# A nanobody against a PqqD family protein

The surface this binder covers combines helical faces, a strand and neighbouring loops, with many acidic side chains around a small hydrophobic patch. It belongs to a PqqD family protein from an Acidimicrobiia bacterium, and the binder is a 113-residue nanobody.

Target sequence: MTKVGPTAEHLIETEVGGDISLYDPTSERVVVLNATASDIWRLCDGEQTLDEVIDLIAKAYDQRPDEIRPHVTTTIEQFREEGFLVS

Starting binder: EVQLVESGGGVVQPGGSLRLSCVASRITSDTLYAAWYRQTPGNQRDWLATILGEDRAVYADSVKGRFTVSRDNAKNTVYLQMNSLRPEDTALYYCRDTRTGYWGQGTLVTVSS

This is the structural model for those sequences.
């Protein structure tokens, strides 16, 4: 099973009120993650599969895994498209 | 390079409690994100808990309701409060920096009468 992450080392993270802001110094872009995207980000640690991240987020938000699967999947795909994850 | 030091392990009777600490140095962000794992001889490391935002955390089913993670950013420290300990909780406990993947050396917890 393919693990999600880890996160790219060059990103600089700042946290305010549980929301993560990512600064990419190579592109000078700032990306602000909302609360759920921030928690998904925290679980992209290279030790969890996509299904495991989905299950954990479902537990964290008291939701069924199938209800949140599309959101978690899309968020991780966006992280990958941006180059924010090693894998 | 990030450095993690776990402490607080020891010998405790079944039903007892321990609080583990994971102190980080040389971190590159203003917030420590850590997960707790444990390992028994001959087995893979088992994930136990990950700290999330705004007091949220997620736990493996085997420890949910008994273990609690918390964080003190001023001290670059993450804690694992372990209650209602059982003999099967005997293990070497590790914290892991989820950004860099660095592991500490571990702290031993023995639950025995």
């Amino acid at each position: 099973m393919t693990k999600v992450g880890p996160t790219a080392e060059h990103l600089i993270e700042t946290e305010v009120g549980g929301d993560i802001s990512l600064y990419d110094p190579t592109s000078e872009r700032v990306v602000v993650l909302n609360a759920t995207a921030s928690d998904i980000w925290r679980l992209c640690d290279g030790e969890q599969t996509l299904d495991e991240v989905i299950d954990l987020i479902a537990k964290a938000y008291d939701q069924r895994p199938d209800e949140i699967r599309p959101h978690v999947t899309t968020t991780i795909e966006q992280f990958r498209e941006e180059g924010f994850l090693v894998s | 390079e990030v450095q993690l030091v776990e402490s607080g392990g020891g010998v405790v009777q079944p039903g007892g409690s321990l609080r583990l600490s994971c102190v980080a140095s040389r971190i590159t962000s203003d917030t420590l994100y850590a997960a707790w794992y444990r390992q028994t001889p001959g087995n893979q490391r088992d994930w136990l808990a990950t700290i999330l935002g705004e007091d949220r955390a997620v736990y493996a089913d085997s420890v949910k309701g008994r273990f609690t993670v918390s964080r003190d950013n001023a001290k670059n420290t993450v804690y694992l409060q372990m209650n209602s300990l059982r003999p099967e909780d005997t293990a070497l406990y590790y914290c892991r920096d989820t950004r860099t993947g660095y592991w500490g050396q571990g702290t031993l917890v023995t639950v025995s009468s």

All structures and binding effects here are computed estimates that only experiments could confirm. Residues are numbered sequentially along each chain, without an antibody numbering scheme. Each candidate makes its replacements in the best design so far, initially the starting binder, and is compared with it.

## Candidate 1

Problem: Binder Gly53 in CDR2 hydrogen-bonds through its backbone to target Asp39. Arg96 in CDR3 forms salt bridges with target Asp45 and Glu47. What happens to predicted affinity with p.Gly53Arg and p.Arg96Tyr?

Solution: It falls, and both are dropped. Arg53 keeps the backbone bond and pairs with target Asp19. Tyr96 still touches both acids but forms no salt bridge. Lost charge pairing or added bulk at 53 could be responsible.

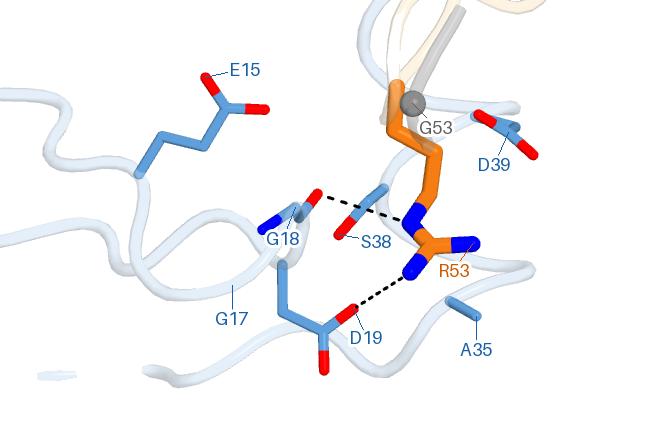
The p.Gly53Arg replacement near target Gly18, Asp19 and Asp39, with the old side chain gray, the new one orange and target residues blue. Each close-up shows one of several predicted models, with close polar atoms joined by dashes; the text counts only contacts that most of the models share.

## Candidate 2

Problem: In CDR2, binder Arg56 pairs with target Asp39 and hydrogen-bonds to Tyr61, while Val58 rests against target Leu56 and Ala60. True or false: p.Arg56Lys with p.Val58Thr would boost predicted affinity.

Solution: False; it goes down, and neither is kept. Lys56 retains the salt bridge without the hydrogen bond, and Thr58 loses target Ala60. A hydroxyl may suit this hydrophobic patch poorly, though the two effects are not separated.

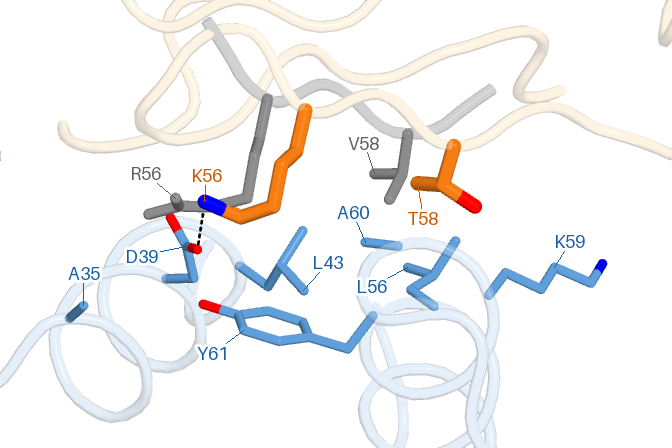
The p.Arg56Lys and p.Val58Thr replacements near target Asp39, Leu56, Ala60 and Tyr61.

## Candidate 3

Problem: Binder Arg99 in CDR3 forms a salt bridge with target Glu13 and bonds to the Leu11 backbone. Does p.Arg99Trp make this a weaker predicted binder?

Solution: Yes, much weaker, so arginine stays. Trp99 only leans against target Glu13, the binder shifts, and its Arg96 loses a salt bridge. This acidic site probably needs a positive partner.

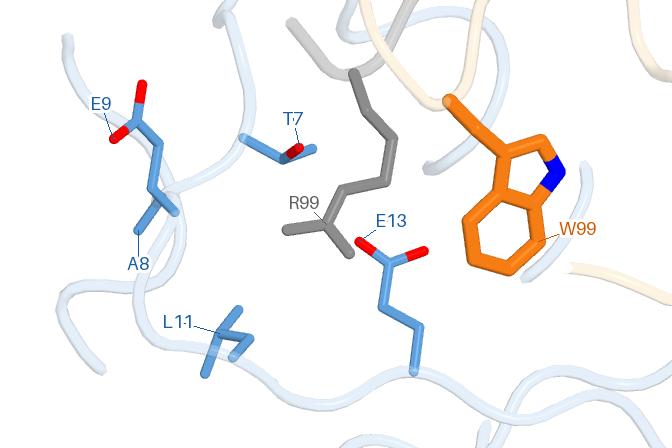
The p.Arg99Trp replacement near target Glu9, Leu11 and Glu13.

## Candidate 4

Problem: Binder Asp30 in CDR1 grazes target Glu13, Thr14 and Glu15. Is the predicted effect of p.Asp30Glu positive, negative or null?

Solution: Roughly null, and aspartate stays. Glu30 makes no lasting contact. Either acid probably has little to offer a strand that is itself acidic.

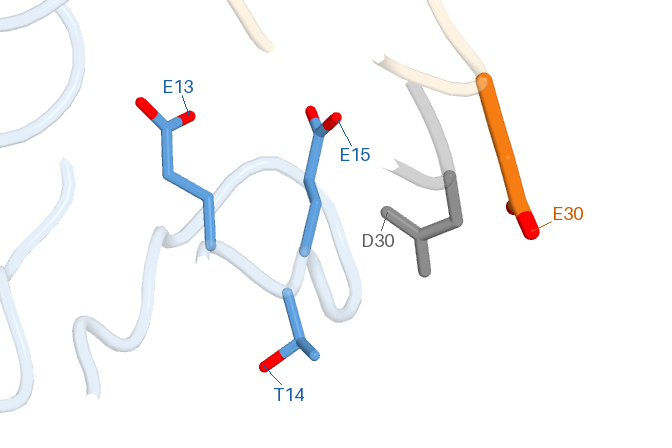
The p.Asp30Glu replacement near target Glu13, Thr14 and Glu15.

## Candidate 5

Problem: Binder Leu52 in CDR2 nestles against target Asp39, Arg42 and Leu43. Is predicted binding preserved in the p.Leu52Ile variant?

Solution: No, it is sharply reduced, and leucine stays. Ile52 touches the same residues and adds a backbone bond to target Arg42, but binder Thr31, Gly53 and Arg56 each lose a hydrogen bond. The site seems sensitive to side-chain shape.

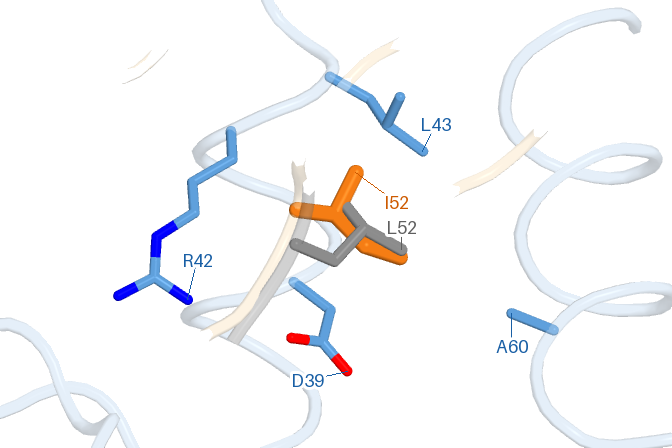
The p.Leu52Ile replacement near target Asp39, Arg42 and Leu43.

## Candidate 6

Problem: Binder Gly53 meets target Asp39 through its backbone. Is predicted binding gained or reduced with p.Gly53Ser?

Solution: Reduced, so glycine stays. Ser53 only brushes target Asp39, and binder Arg56 loses its bond to target Tyr61. Even a small side chain may disturb the loop here.

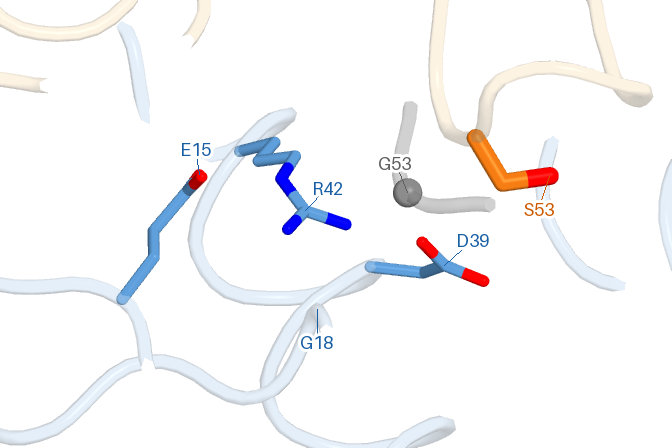
The p.Gly53Ser replacement near target Asp39 and Arg42.

## Candidate 7

Problem: Binder Asp30 skims the acidic strand. Binder Arg56 engages target Asp39 and Tyr61 but lies near the like-charged Arg42. What happens to predicted affinity with p.Asp30Ser and p.Arg56Lys?

Solution: It rises, making this the best design so far. Ser30 hydrogen-bonds to the backbone of target Glu13 and Glu15. Lys56 keeps the salt bridge and no longer crowds target Arg42. Less repulsion at either site could help, although Lys56 also appeared in the weaker candidate 2.

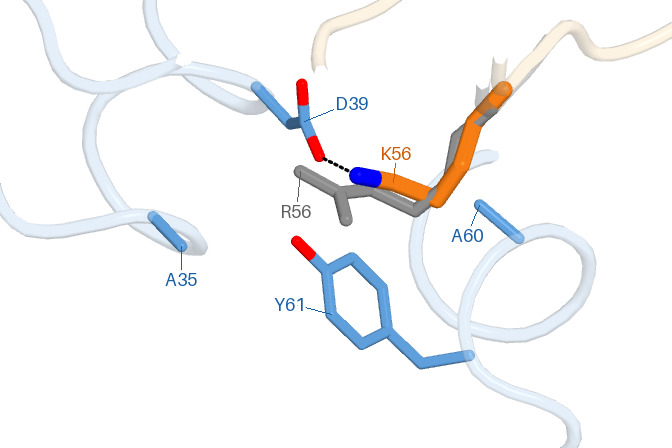
The p.Arg56Lys replacement near target Asp39 and Tyr61.

## Candidate 8

Problem: Binder Ser30 bonds to the strand's backbone, and Leu52 contacts target Asp39, Arg42 and Leu43. True or false: p.Ser30Gly with p.Leu52Met would boost predicted affinity.

Solution: False; it drops steeply, and both are discarded. Gly30 lets go of the strand, and Met52 loses target Arg42. Either loss could account for the drop.

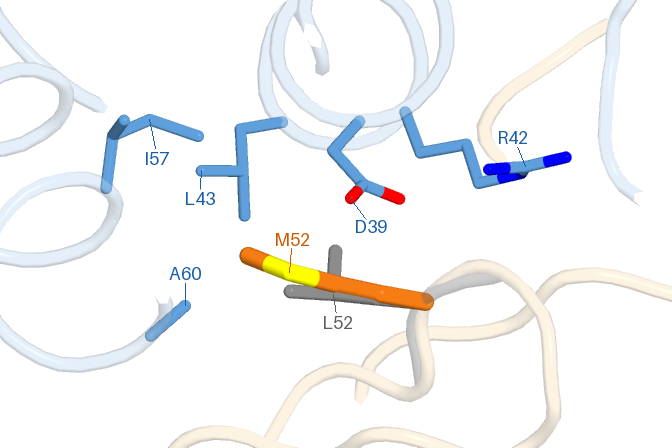
The p.Leu52Met replacement near target Asp39, Arg42 and Leu43.

## Candidate 9

Problem: Binder Ser30 hydrogen-bonds to the backbone of target Glu13 and Glu15. Does p.Ser30Leu weaken predicted binding?

Solution: No, it strengthens it greatly, giving the new best design so far. Leu30 trades those bonds for close contact with target Glu13 and Thr14, while binder Thr98 gains hydrogen bonds to target Thr7 and contact with Arg42. Covering the strand's nonpolar atoms may seat the whole binder better.

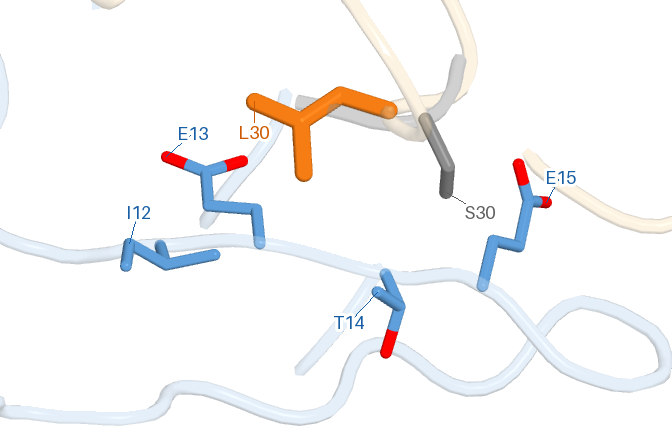
The p.Ser30Leu replacement near target Glu13, Thr14 and Glu15.

## Candidate 10

Problem: Binder Tyr59 in CDR2 lightly touches target Lys59, and binder Gly101 in CDR3 has no stable contact. Is the predicted effect of p.Tyr59Lys with p.Gly101Arg positive, negative or null?

Solution: Positive, and both join the best design so far. Binder Lys59 makes a backbone hydrogen bond with target Lys59. Arg101 pairs with target Glu9, lies against Pro6 and bonds to the Thr7 backbone. Reaching this loop is a plausible benefit, but neither replacement is tested alone.

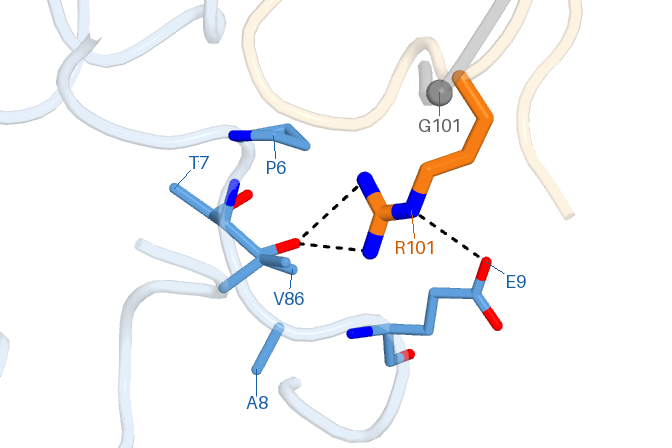
The p.Gly101Arg replacement near target Pro6, Thr7 and Glu9.

## Candidate 11

Problem: Binder Thr31 in CDR1 lies along the strand and hydrogen-bonds to target Glu13, the acid that binder Arg99 pairs with. Is predicted binding preserved with p.Thr31Tyr and p.Arg99Tyr?

Solution: No, it is greatly reduced, and neither is kept. Tyr31 scarcely reaches target Glu15. Tyr99 touches target Glu13 and Ile20 and bonds to Arg42, but the salt bridge is gone. Stripping Glu13 of its polar partners is probably costly.

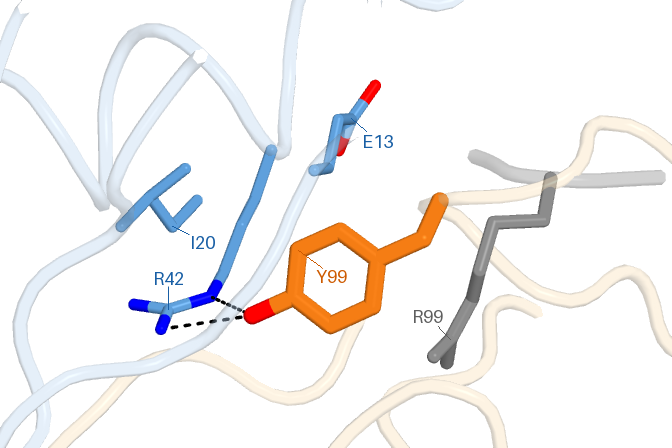
The p.Arg99Tyr replacement near target Glu13, Ile20 and Arg42, with the old binder laid onto the new pose.

## Candidate 12

Problem: Binder Leu32 in CDR1 grazes target Glu15. Thr98 in CDR3 hydrogen-bonds to target Thr7 and touches Arg42, Cys44 and Asp45. Is predicted binding gained or reduced with p.Leu32Ile and p.Thr98Val?

Solution: Reduced, and both are dropped. Ile32 has no lasting contact. Val98 gains target Trp41 but loses Thr7 and Asp45. Valine has threonine's shape without its hydroxyl, so lost hydrogen bonding may contribute.

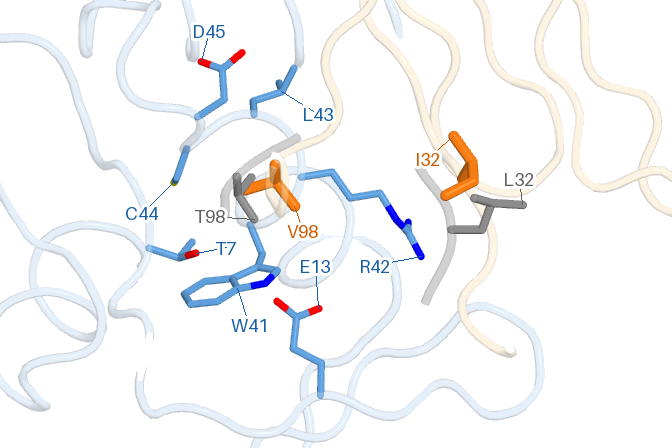
The p.Thr98Val and p.Leu32Ile replacements with target Thr7, Glu13, Trp41 and Arg42.

## Candidate 13

Problem: Binder Tyr33 in CDR1 bonds to target Glu13 and rests against Arg42. Thr50 in CDR2 touches target Leu43. What happens to predicted affinity with p.Tyr33Glu and p.Thr50Lys?

Solution: It falls steeply, so neither is kept. Glu33 pairs with target Arg42 but sits near the like-charged Glu15. Lys50 leaves target Leu43 for Arg42, bonding to its backbone. Repulsion and lost hydrophobic contact may outweigh the new salt bridge.

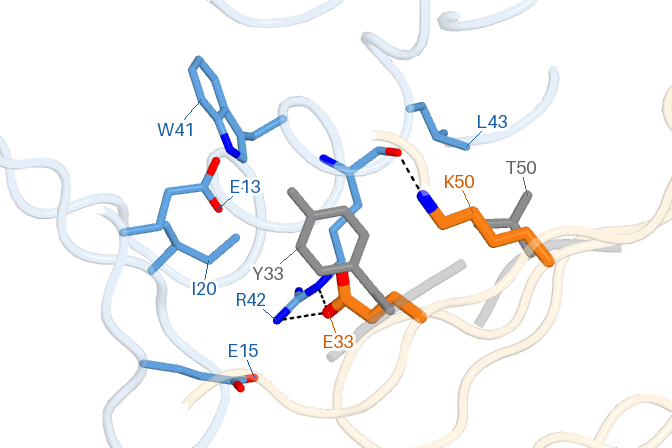
The p.Tyr33Glu and p.Thr50Lys replacements near target Glu15, Arg42 and Leu43.

## Candidate 14

Problem: Binder Gly53 bonds to target Asp39, and Asp97 in CDR3 brushes target Asp45. True or false: p.Gly53Pro with p.Asp97Ser would boost predicted affinity.

Solution: False; it goes down, and both are discarded. Ser97 remains marginal. Pro53 touches target Arg42 but loses the Asp39 bond. Proline has no backbone NH to donate, which may explain the decline.

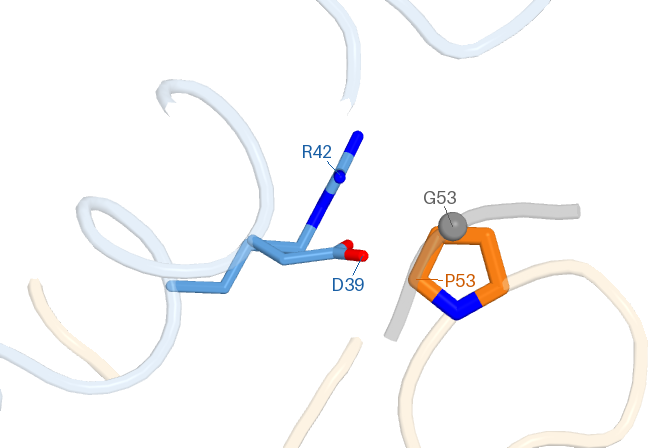
The p.Gly53Pro replacement near target Asp39 and Arg42.

## Candidate 15

Problem: Beside binder Gly53 and its bond to target Asp39, binder Glu54 skims target Gly17 and Gly18. Do p.Gly53Arg and p.Glu54Ser make this a weaker predicted binder?

Solution: Yes, far weaker, and neither is kept. Arg53 retains the bond and again pairs with target Asp19, while Ser54 makes no stable contact. Binder Thr31 loses target Glu13 and Thr14 and bonds to Glu15 instead. The local gains do not explain the result, but a disturbed fit might.

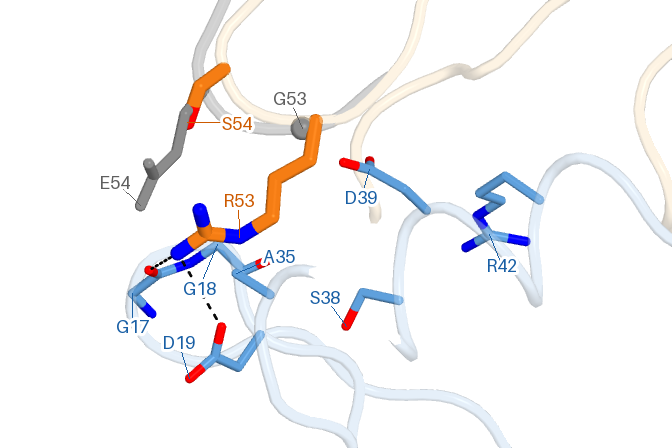
The p.Gly53Arg and p.Glu54Ser replacements near target Gly17, Gly18, Asp19 and Asp39.

## Candidate 16

Problem: Binder Val58 sits against target Leu56 and Ala60. Is the predicted effect of p.Val58Phe positive, negative or null?

Solution: Strongly negative, so valine stays. Phe58 keeps both contacts and adds target Lys59, yet binder Thr31 again slips from target Glu13 and Thr14. The ring may be too large to fit without displacing the binder.

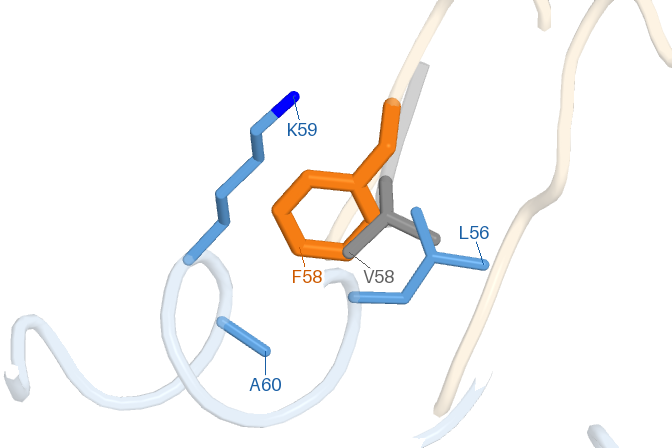
The p.Val58Phe replacement near target Leu56, Lys59 and Ala60.

## Candidate 17

Problem: Binder Leu52 still contacts target Asp39, Arg42 and Leu43, now in a design with several other changes. Is predicted binding preserved with p.Leu52Ile?

Solution: No, it is reduced, and leucine stays. Ile52 bonds to target Arg42 through its backbone but no longer lies snugly against it, and binder Thr31 loses target Glu13. Branching next to the backbone seems to fit poorly in both settings.

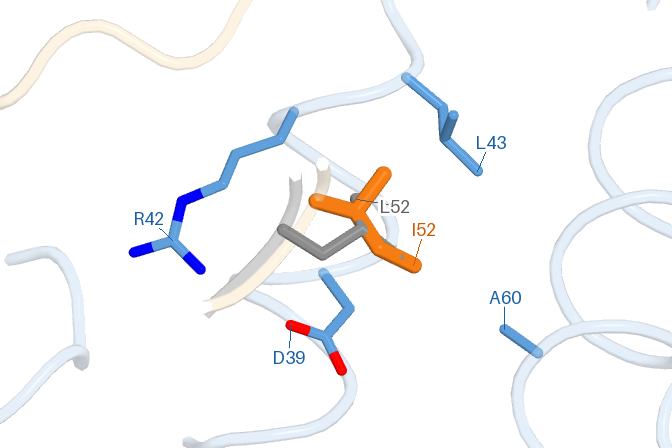
The p.Leu52Ile replacement near target Asp39, Arg42 and Leu43.

## Candidate 18

Problem: Binder Leu52 and Val58 cover the helical patch that includes target Leu43, Leu56 and Ala60. Is predicted binding gained or reduced with p.Leu52Met and p.Val58Tyr?

Solution: Greatly reduced, and both are dropped. The complex cannot be modelled reliably, so no contacts explain the result. Earlier candidates suggest that both sites are particular about shape.

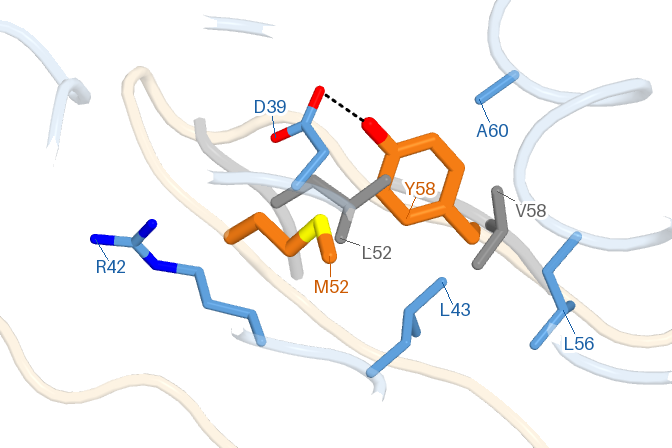
The p.Leu52Met and p.Val58Tyr replacements near target Arg42, Leu43, Leu56 and Ala60.

## The best design

Candidate 10 is best overall, carrying p.Asp30Leu, p.Arg56Lys, p.Tyr59Lys and p.Gly101Arg. It is predicted to bind far better than the starting design, with a confidently modelled interface.

Final binder: EVQLVESGGGVVQPGGSLRLSCVASRITSLTLYAAWYRQTPGNQRDWLATILGEDKAVKADSVKGRFTVSRDNAKNTVYLQMNSLRPEDTALYYCRDTRTRYWGQGTLVTVSS

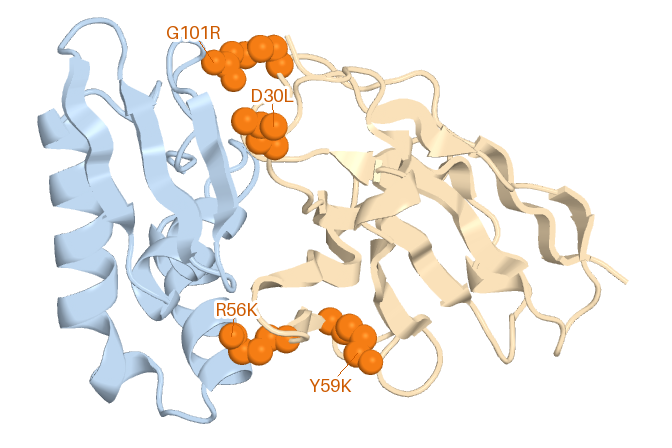
The whole final complex, with the target pale blue, the binder pale orange and side chains that differ from the start as orange spheres.

## What this target wants

On the helices, the predictions favor closely fitting aliphatic side chains: binder Leu52 against target Asp39, Arg42 and Leu43, and binder Val58 against target Leu56 and Ala60. They also favor glycine at binder position 53, whose backbone bonds to target Asp39. Along the strand, they prefer leucine at binder position 30, the only single replacement to bring a gain.

Around this core, they favor positive charges facing the target's acids: binder Lys56 with Asp39, Arg99 with Glu13, Arg101 with Glu9, and Arg96 near Asp45 and Glu47. Binder Thr31 and Tyr33 offer hydroxyls to target Glu13, and Thr98 bonds to target Thr7. Apart from Arg99, the evidence for these residues comes from paired replacements.

The predictions argue against acids facing the strand, aromatic rings at binder positions 58 and 99, reshaping Leu52, and every side chain tried at 53. Extra local contacts are a poor guide when the rest of the interface loosens.